The surface that the binder covers is mostly helical, with exposed leucine and valine side chains, arginines along its border, and a loop leading into a neighbouring helix. It belongs to a response regulatory domain-containing protein from an Acidobacteriota bacterium, and the binder is a 94-residue helical minibinder.

Target sequence: MVRSAHSLSRKLLILCVEDNEVQLRLRKLVLERDGYFVVSACNATEALRVFRKNPVCLVLTDHTLRGATGTQLAARMKRLKPEVPIVLYSGRPPESMGPVDCYIHKSESVEHFLSMIGDLVTRSAK

Starting binder sequence: MSEKEIRERIKKLKKEFLELAKKLLKETKDPELYKIFKEIVKIAKKPDWSEEDEDEIIEIAFKLSNEDSPKIQELIAIWIDIEELKEELEKLEQ

Predicted starting complex, target first:
């Protein structure tokens, strides 16, 4: 498949939002092994700053963040870039999906986790 | 860091990983965690980890990452350190 030079040089960028350092490092490693670029944020404020400045194709956020919830963060992000899918990664389903495009349970296998991410990225890219 | 330094660091971290896994195996009273740590110790004793070994540790790390245990978190962190150094080594070799 041949595309423009700009298209061929581009890798897909995922933003991971999580305040637990070990969990964040693990998610980054798993996603990078699957071929994504990953940028990280440990709180909602940093996440919004990174989100504004970078061509993020998908956001993966924990629900419990210091000072905010993942759904509150998602609402802010949808106002900025409504086309970017936002995935809530949590041990409990949210009461309401609201601005969140997908929910992934933390007990999910690595294979299913990556499959769900890939499906969302593919549908969004068009 | 040189290739030799990276290899020595990996070797040291693998020893630490194995020792912590053995400690967790000895201390745990949870039958499901016992099974998990037993498998980790089995892999950690190998001088080289196959692709299948790596896939298994990743699945285990995902499962364990939410455990509220400093030792389990440390175990996962050591494994991540090893994997990151392996990536650095691969970059140096091509």
């Amino acid at each position: 498949m041949v595309r423009s030079a700009h298209s061929l040089s581009r890798k897909l960028l995922i933003l991971c939002v999580e305040d637990n350092e070990v969990q964040l490092r693990l998610r980054k490693l798993v996603l990078e092994r699957d071929g994504y670029f990953v940028v990280s944020a440990c709180n909602a404020t940093e996440a919004l700053r990174v989100f504004r400045k970078n061509p993020v194709c998908l956001v993966l956020t924990d629900h419990t963040l210091r000072g905010a919830t993942g759904t509150q963060l998602a609402a802010r992000m949808k106002r900025l870039k409504p086309e970017v899918p936002i995935v809530l990664y949590s041990g409990r389903p949210p009461e309401s999906m609201g601005p969140v495009d997908c929910y992934i349970h933390k007990s999910e296998s690595v294979e299913h986790f990556l499959s769900m991410i890939g499906d969302l990225v593919t549908r969004s890219a068009k | 860091m040189s290739e030799k330094e990276i290899r020595e660091r990996i070797k040291k971290l693998k020893k630490e990983f194995l020792e912590l896994a053995k400690k967790l195996l000895k201390e745990t009273k949870d039958p499901e965690l016992y099974k998990i740590f037993k498998e980790i110790v089995k892999i950690a004793k190998k001088p080289d980890w196959s692709e299948e070994d790596e896939d298994e540790i990743i699945e285990i790390a995902f499962k364990l990452s939410n455990e509220d245990s400093p030792k389990i978190q440390e175990l996962i962190a050591i494994w991540i350190d090893i994997e990151e150094l392996k990536e650095e080594l691969e970059k140096l070799e091509q």

All structures and effects on binding described here are computed predictions, and none is a laboratory measurement.

The starting binder meets the target with its third and fourth helices. On helix 3, F62 lies against target L26, V30, V110 and F113, while E59 hydrogen bonds to the backbone of target V110. On helix 4, Q73 and I76 cover target V22, W79 covers target L29, and I80 rests on target R25 and L26. Binder D81 and E84 form salt bridges with that same arginine. Each trial modifies the best design so far, called the current lead, and is judged against it.

Trial 1 makes F62W+E84Q, and predicted affinity increases. The tryptophan keeps the hydrophobic partners of the phenylalanine and also reaches target R27 and Y89, with hydrogen bonds to Y89 and the backbone of target E108. An indole offers a broader ring and a polar NH, which plausibly suits a greasy pocket with a polar rim. Binder Q84 holds target R25 by a hydrogen bond in place of the salt bridge, and binder E59 and N66 gain hydrogen bonds to the backbones of target E111 and K106, respectively. The contacts point toward W62, but the trial does not separate the substitutions. Both are carried forward.

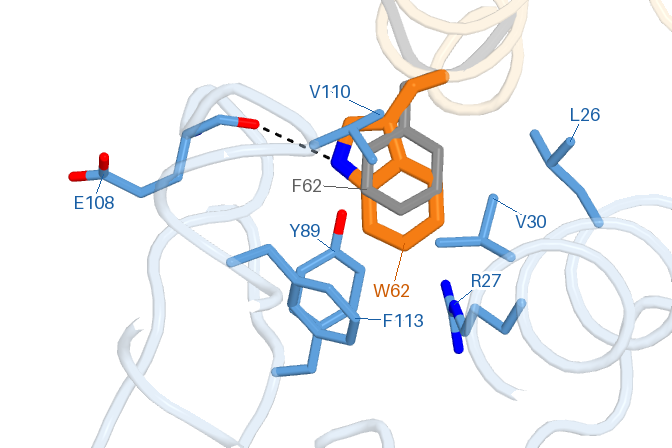
F62W among target L26, R27, V30, Y89, E108, V110 and F113, with the old side chain in gray, the new one in orange and the target residues in blue. The close-ups each come from a single predicted structure, whose polar contacts are dashed; a bond that most other predictions lack is treated as absent in the text.

In trial 2, W62N decreases predicted affinity. The asparagine still hydrogen bonds to the backbone of target E108, adds a bond to target R27 and touches target V110, but it gives up target L26, V30, Y89 and F113. Polar contacts apparently cannot replace the burial of a large ring in this pocket, so the current lead keeps W62.

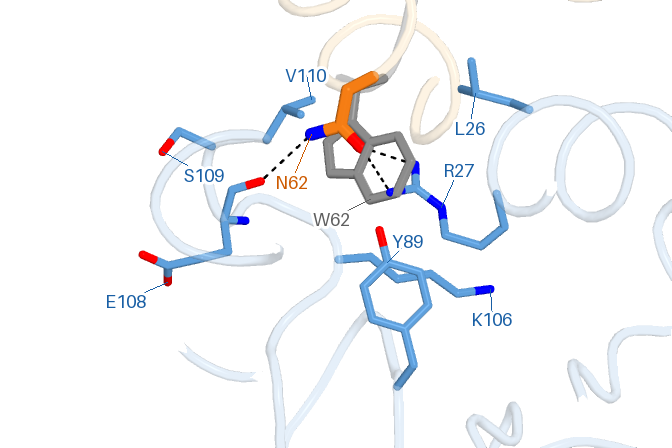
W62N with target L26, R27, Y89, E108 and V110.

Trial 3 pairs I80F+D81E on helix 4, and predicted affinity decreases. The phenylalanine contacts target R25 and L26 as the isoleucine does. The glutamate, however, loses the aspartate's salt bridge to R25, a reminder that keeping a charge does not guarantee keeping its geometry. On helix 3, binder I58 moves from target V110 toward target L29 and R33. Either substitution could be responsible on this evidence, and neither is kept.

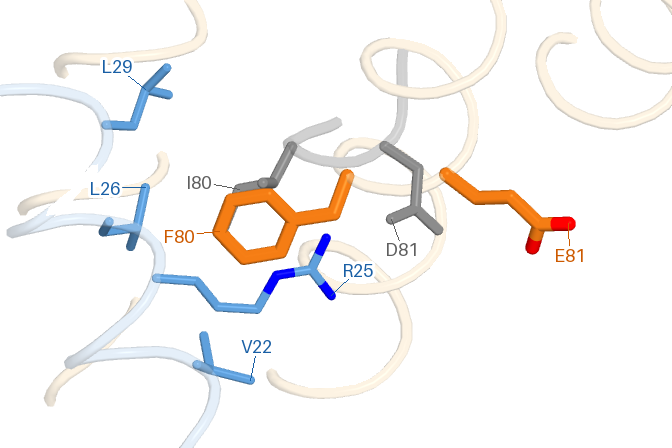
I80F+D81E beside target V22, R25, L26 and L29.

With I80G+E83W in trial 4, predicted affinity decreases. Glycine has no side chain to lay across target R25 and L26, and it only grazes target R25 and L29. A turn further along helix 4, the tryptophan lies against target L29 and R33 but forfeits the glutamate's salt bridge to R33. Lost packing, lost charge pairing and glycine's low helix propensity may all contribute. The pair is dropped.

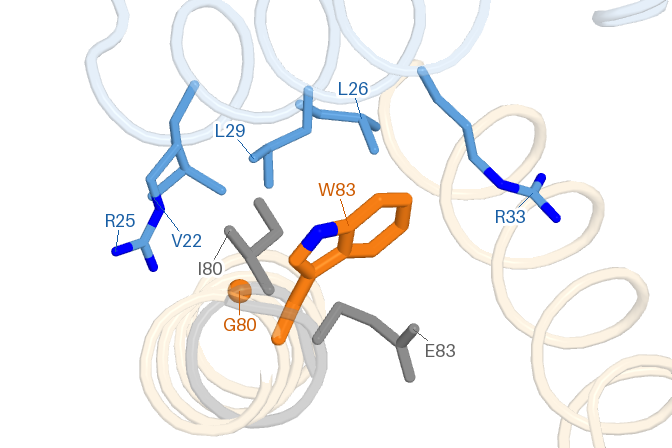
I80G+E83W with target V22, R25, L26, L29 and R33.

Trial 5 introduces E51Y, leaving predicted affinity about the same. The glutamate, near the start of helix 3, has no stable partner on the target, whereas the tyrosine reaches target M1. Chain ends are often mobile, which may be why this added contact is worth little. The current lead retains E51.

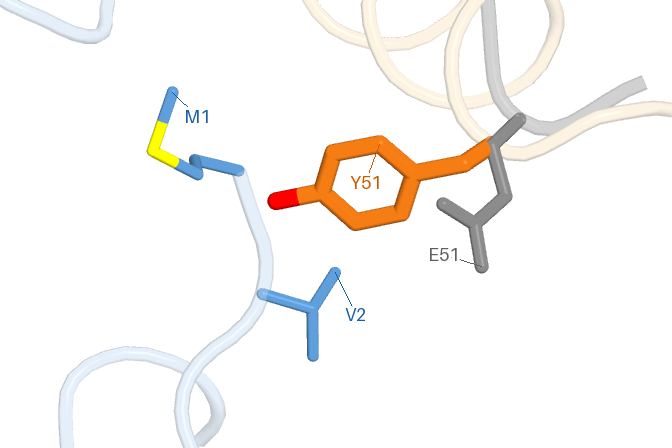
E51Y near target M1 and V2.

Trial 6 combines E59W+W62M, and predicted affinity decreases sharply. At binder position 59, tryptophan stays against target S109 and V110 but loses the glutamate's hydrogen bonds to the backbone of target V110 and E111. At position 62, methionine keeps target L26, V30, V110 and F113 while losing target R27, Y89 and E108. Helix 3 thus sheds polar anchors on successive turns and exchanges a rigid ring for a flexible chain. The large loss cannot be divided between the substitutions, and both are discarded.

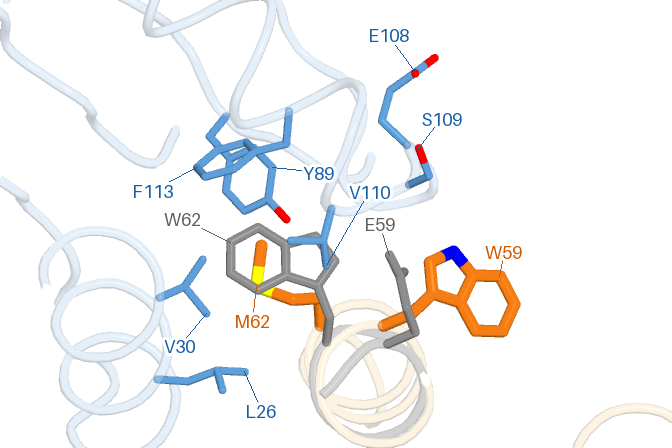
E59W+W62M with target L26, V30, Y89, E108, S109, V110 and F113.

Trial 7 tests I80F alone, and predicted affinity decreases. The phenylalanine again keeps target R25 and L26, so its own contacts do not explain the result. The losses appear on helix 3, where binder I58 leaves target V110 for target R33, and binder E59 loses target S109 and its bond to the V110 backbone. A reasonable inference is that the bulkier ring changes how the whole binder sits. I80F is therefore unfavorable even without D81E, and I80 stays.

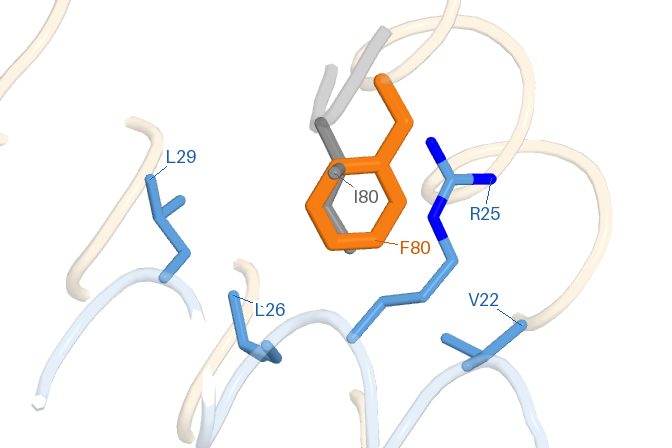
I80F beside target V22, R25, L26 and L29.

In trial 8, the charge reversal E59R increases predicted affinity. The glutamate's contacts with target S109 and V110 and its backbone hydrogen bonds disappear, and the arginine instead lies against target E111 and forms a salt bridge with it. Replacing a negative charge near an acidic side chain with a positive one is the likely benefit. Elsewhere, binder I80 gains target L29, while binder W62 loses its hydrogen bond to target Y89 and binder E87 its salt bridge to target R33. A design can evidently improve while giving up polar contacts. R59 joins W62 and Q84 in the current lead.

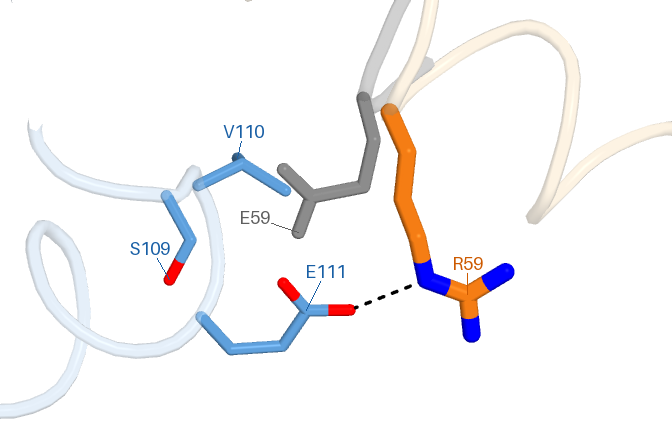
E59R with target S109, V110 and E111.

Predicted affinity holds roughly steady with Q73M+I80V in trial 9. Methionine covers target V22 as glutamine does. The shorter valine keeps target R25 but no longer reaches target L26 or L29, while binder I76 picks up L26 and binder A77 meets V22. These neighbours on helix 4 may make up for the smaller side chain. Neither substitution is adopted.

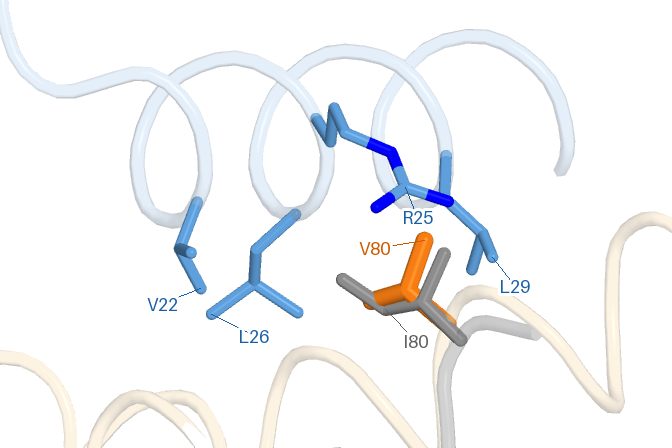
I80V beside target V22, R25, L26 and L29.

Trial 10 makes N66Q, with no clear change in predicted affinity. The longer amide on helix 3 still rests on K106 in the target's loop but loses the hydrogen bond to its backbone. That bond seems to add little, perhaps because water can satisfy the same groups. N66 remains.

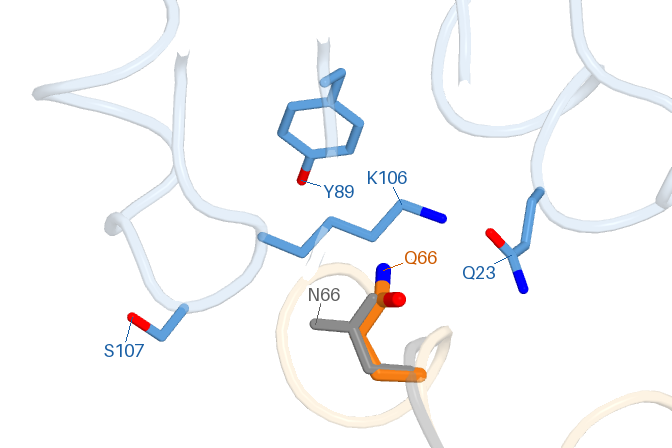
N66Q with target Q23, Y89, K106 and S107.

For E51Y+Q73M in trial 11, predicted affinity is essentially unchanged. This time the tyrosine, like the glutamate it replaces, finds no lasting contact, and the methionine takes over the glutamine's place on target V22. The hydrogen bond from binder W62 to target Y89 returns without an evident gain, suggesting that it is a minor part of what the tryptophan offers. The current lead stands.

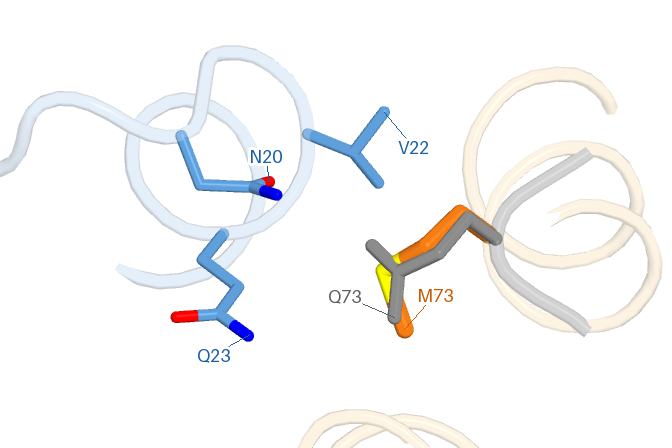
Q73M near target N20, V22 and Q23.

Trial 12 brings W79F+E90A to helix 4, and predicted affinity stays about level. Phenylalanine covers target L29 as the tryptophan does, and binder position 90 has no persistent contact before or after. Binder I58 and I80 lose some packing, while binder E54 gains a salt bridge to target R33. A smaller aromatic ring appears adequate at position 79, though the pair is not carried forward.

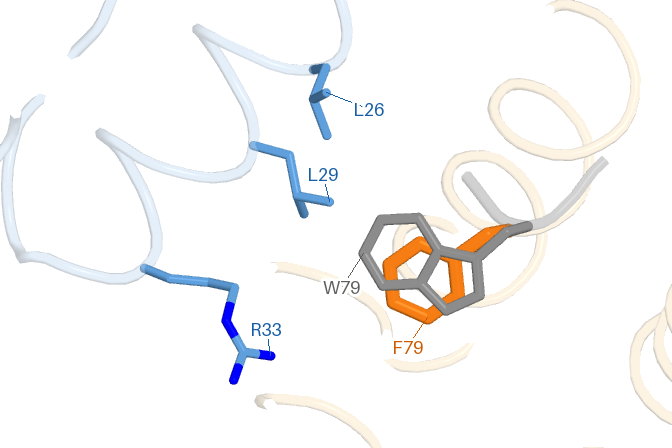
W79F with target L26, L29 and R33.

In trial 13, the charge reversal R9E has no appreciable effect on predicted affinity. This position is on binder helix 1, and neither side chain engages the target. Comparison with E59R suggests that charge matters when it has a partner within reach. R9 is retained.

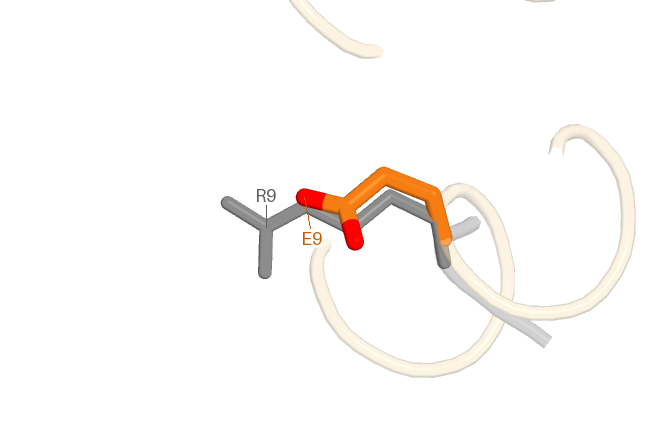
R9E, with no target residue close enough to be drawn.

Trial 14 makes P47G, and predicted affinity is much as before. Exchanging proline for glycine generally loosens a backbone, but neither residue in this binder loop makes a stable contact with the target. The proline stays.

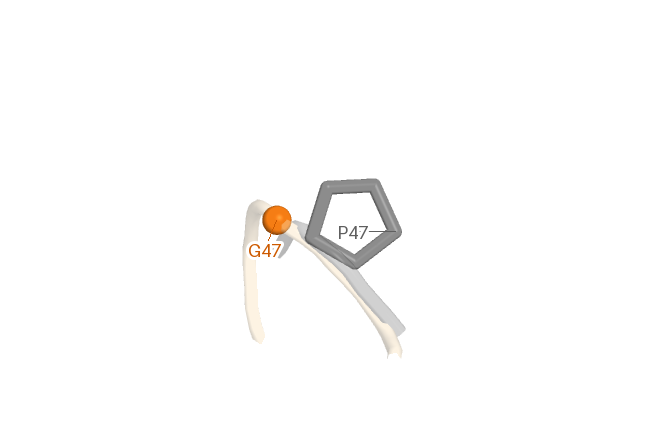
P47G, with no target residue near enough to appear.

With I76A+I80L in trial 15, predicted affinity decreases. Leucine preserves the isoleucine's contacts with target R25, L26 and L29. Alanine only brushes target V22, which I76 covers, and binder Q73 loses its hold on that valine too. Uncovering V22 is the more visible explanation, although an effect of leucine's different shape cannot be excluded. Both isoleucines are kept.

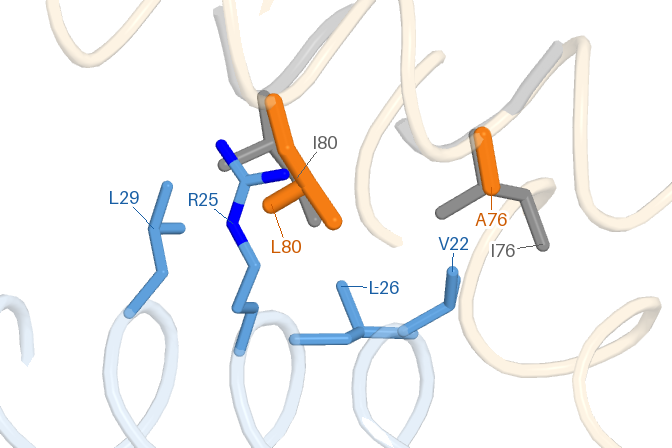
I76A+I80L beside target V22, R25, L26 and L29.

Trial 16 introduces D55N on helix 3, and predicted affinity remains about the same. Neither the aspartate in the current lead nor the asparagine holds a target residue. Binder D55 does pair with target R33 in trials 3, 4 and 7, but its charge seems dispensable here. The substitution is not adopted.

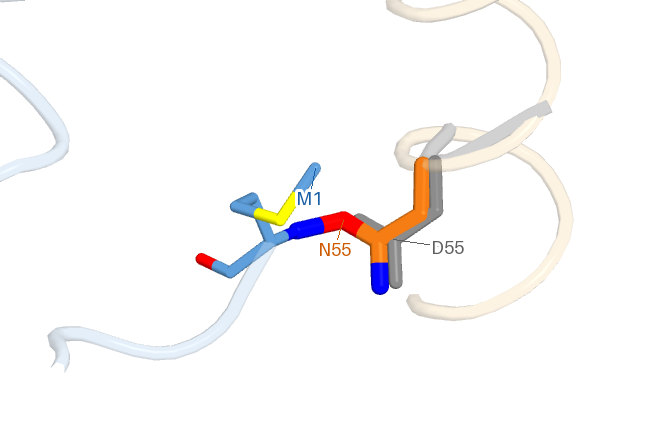
D55N near target M1.

The best design overall is the one from trial 8, which carries E59R+F62W+E84Q. Its predicted affinity is far higher than that of the starting binder, and its interface is modelled with confidence.

Final binder sequence: MSEKEIRERIKKLKKEFLELAKKLLKETKDPELYKIFKEIVKIAKKPDWSEEDEDEIIRIAWKLSNEDSPKIQELIAIWIDIEQLKEELEKLEQ

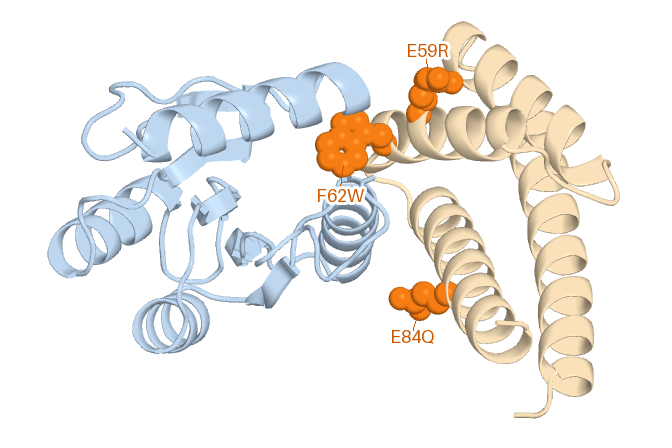
The whole final complex, with the target in pale blue, the binder in pale orange and the side chains of E59R, F62W and E84Q as orange spheres.

Against this target, the predictions favor a large aromatic side chain at binder position 62, where tryptophan fills the pocket of target L26, R27, V30, Y89, V110 and F113 and bonds to the backbone of target E108. They also favor arginine at position 59, opposite target E111. On helix 4, they favor hydrophobic cover for target V22, L26 and L29, supplied by isoleucines at 76 and 80 and an aromatic ring at 79. Around this core, the best design sets D81 and Q84 against target R25 and E83 against target R33, although none of these is tested alone.

The predictions are largely indifferent to the substitutions tried at binder positions 9, 47, 51, 55, 66, 73 and 90. They argue against a small polar residue at 62 and a bulky ring at 80. On the less direct evidence of paired substitutions, they also discourage combining tryptophan at 59 with methionine at 62, and cutting the packing residues back to alanine at 76 or glycine at 80.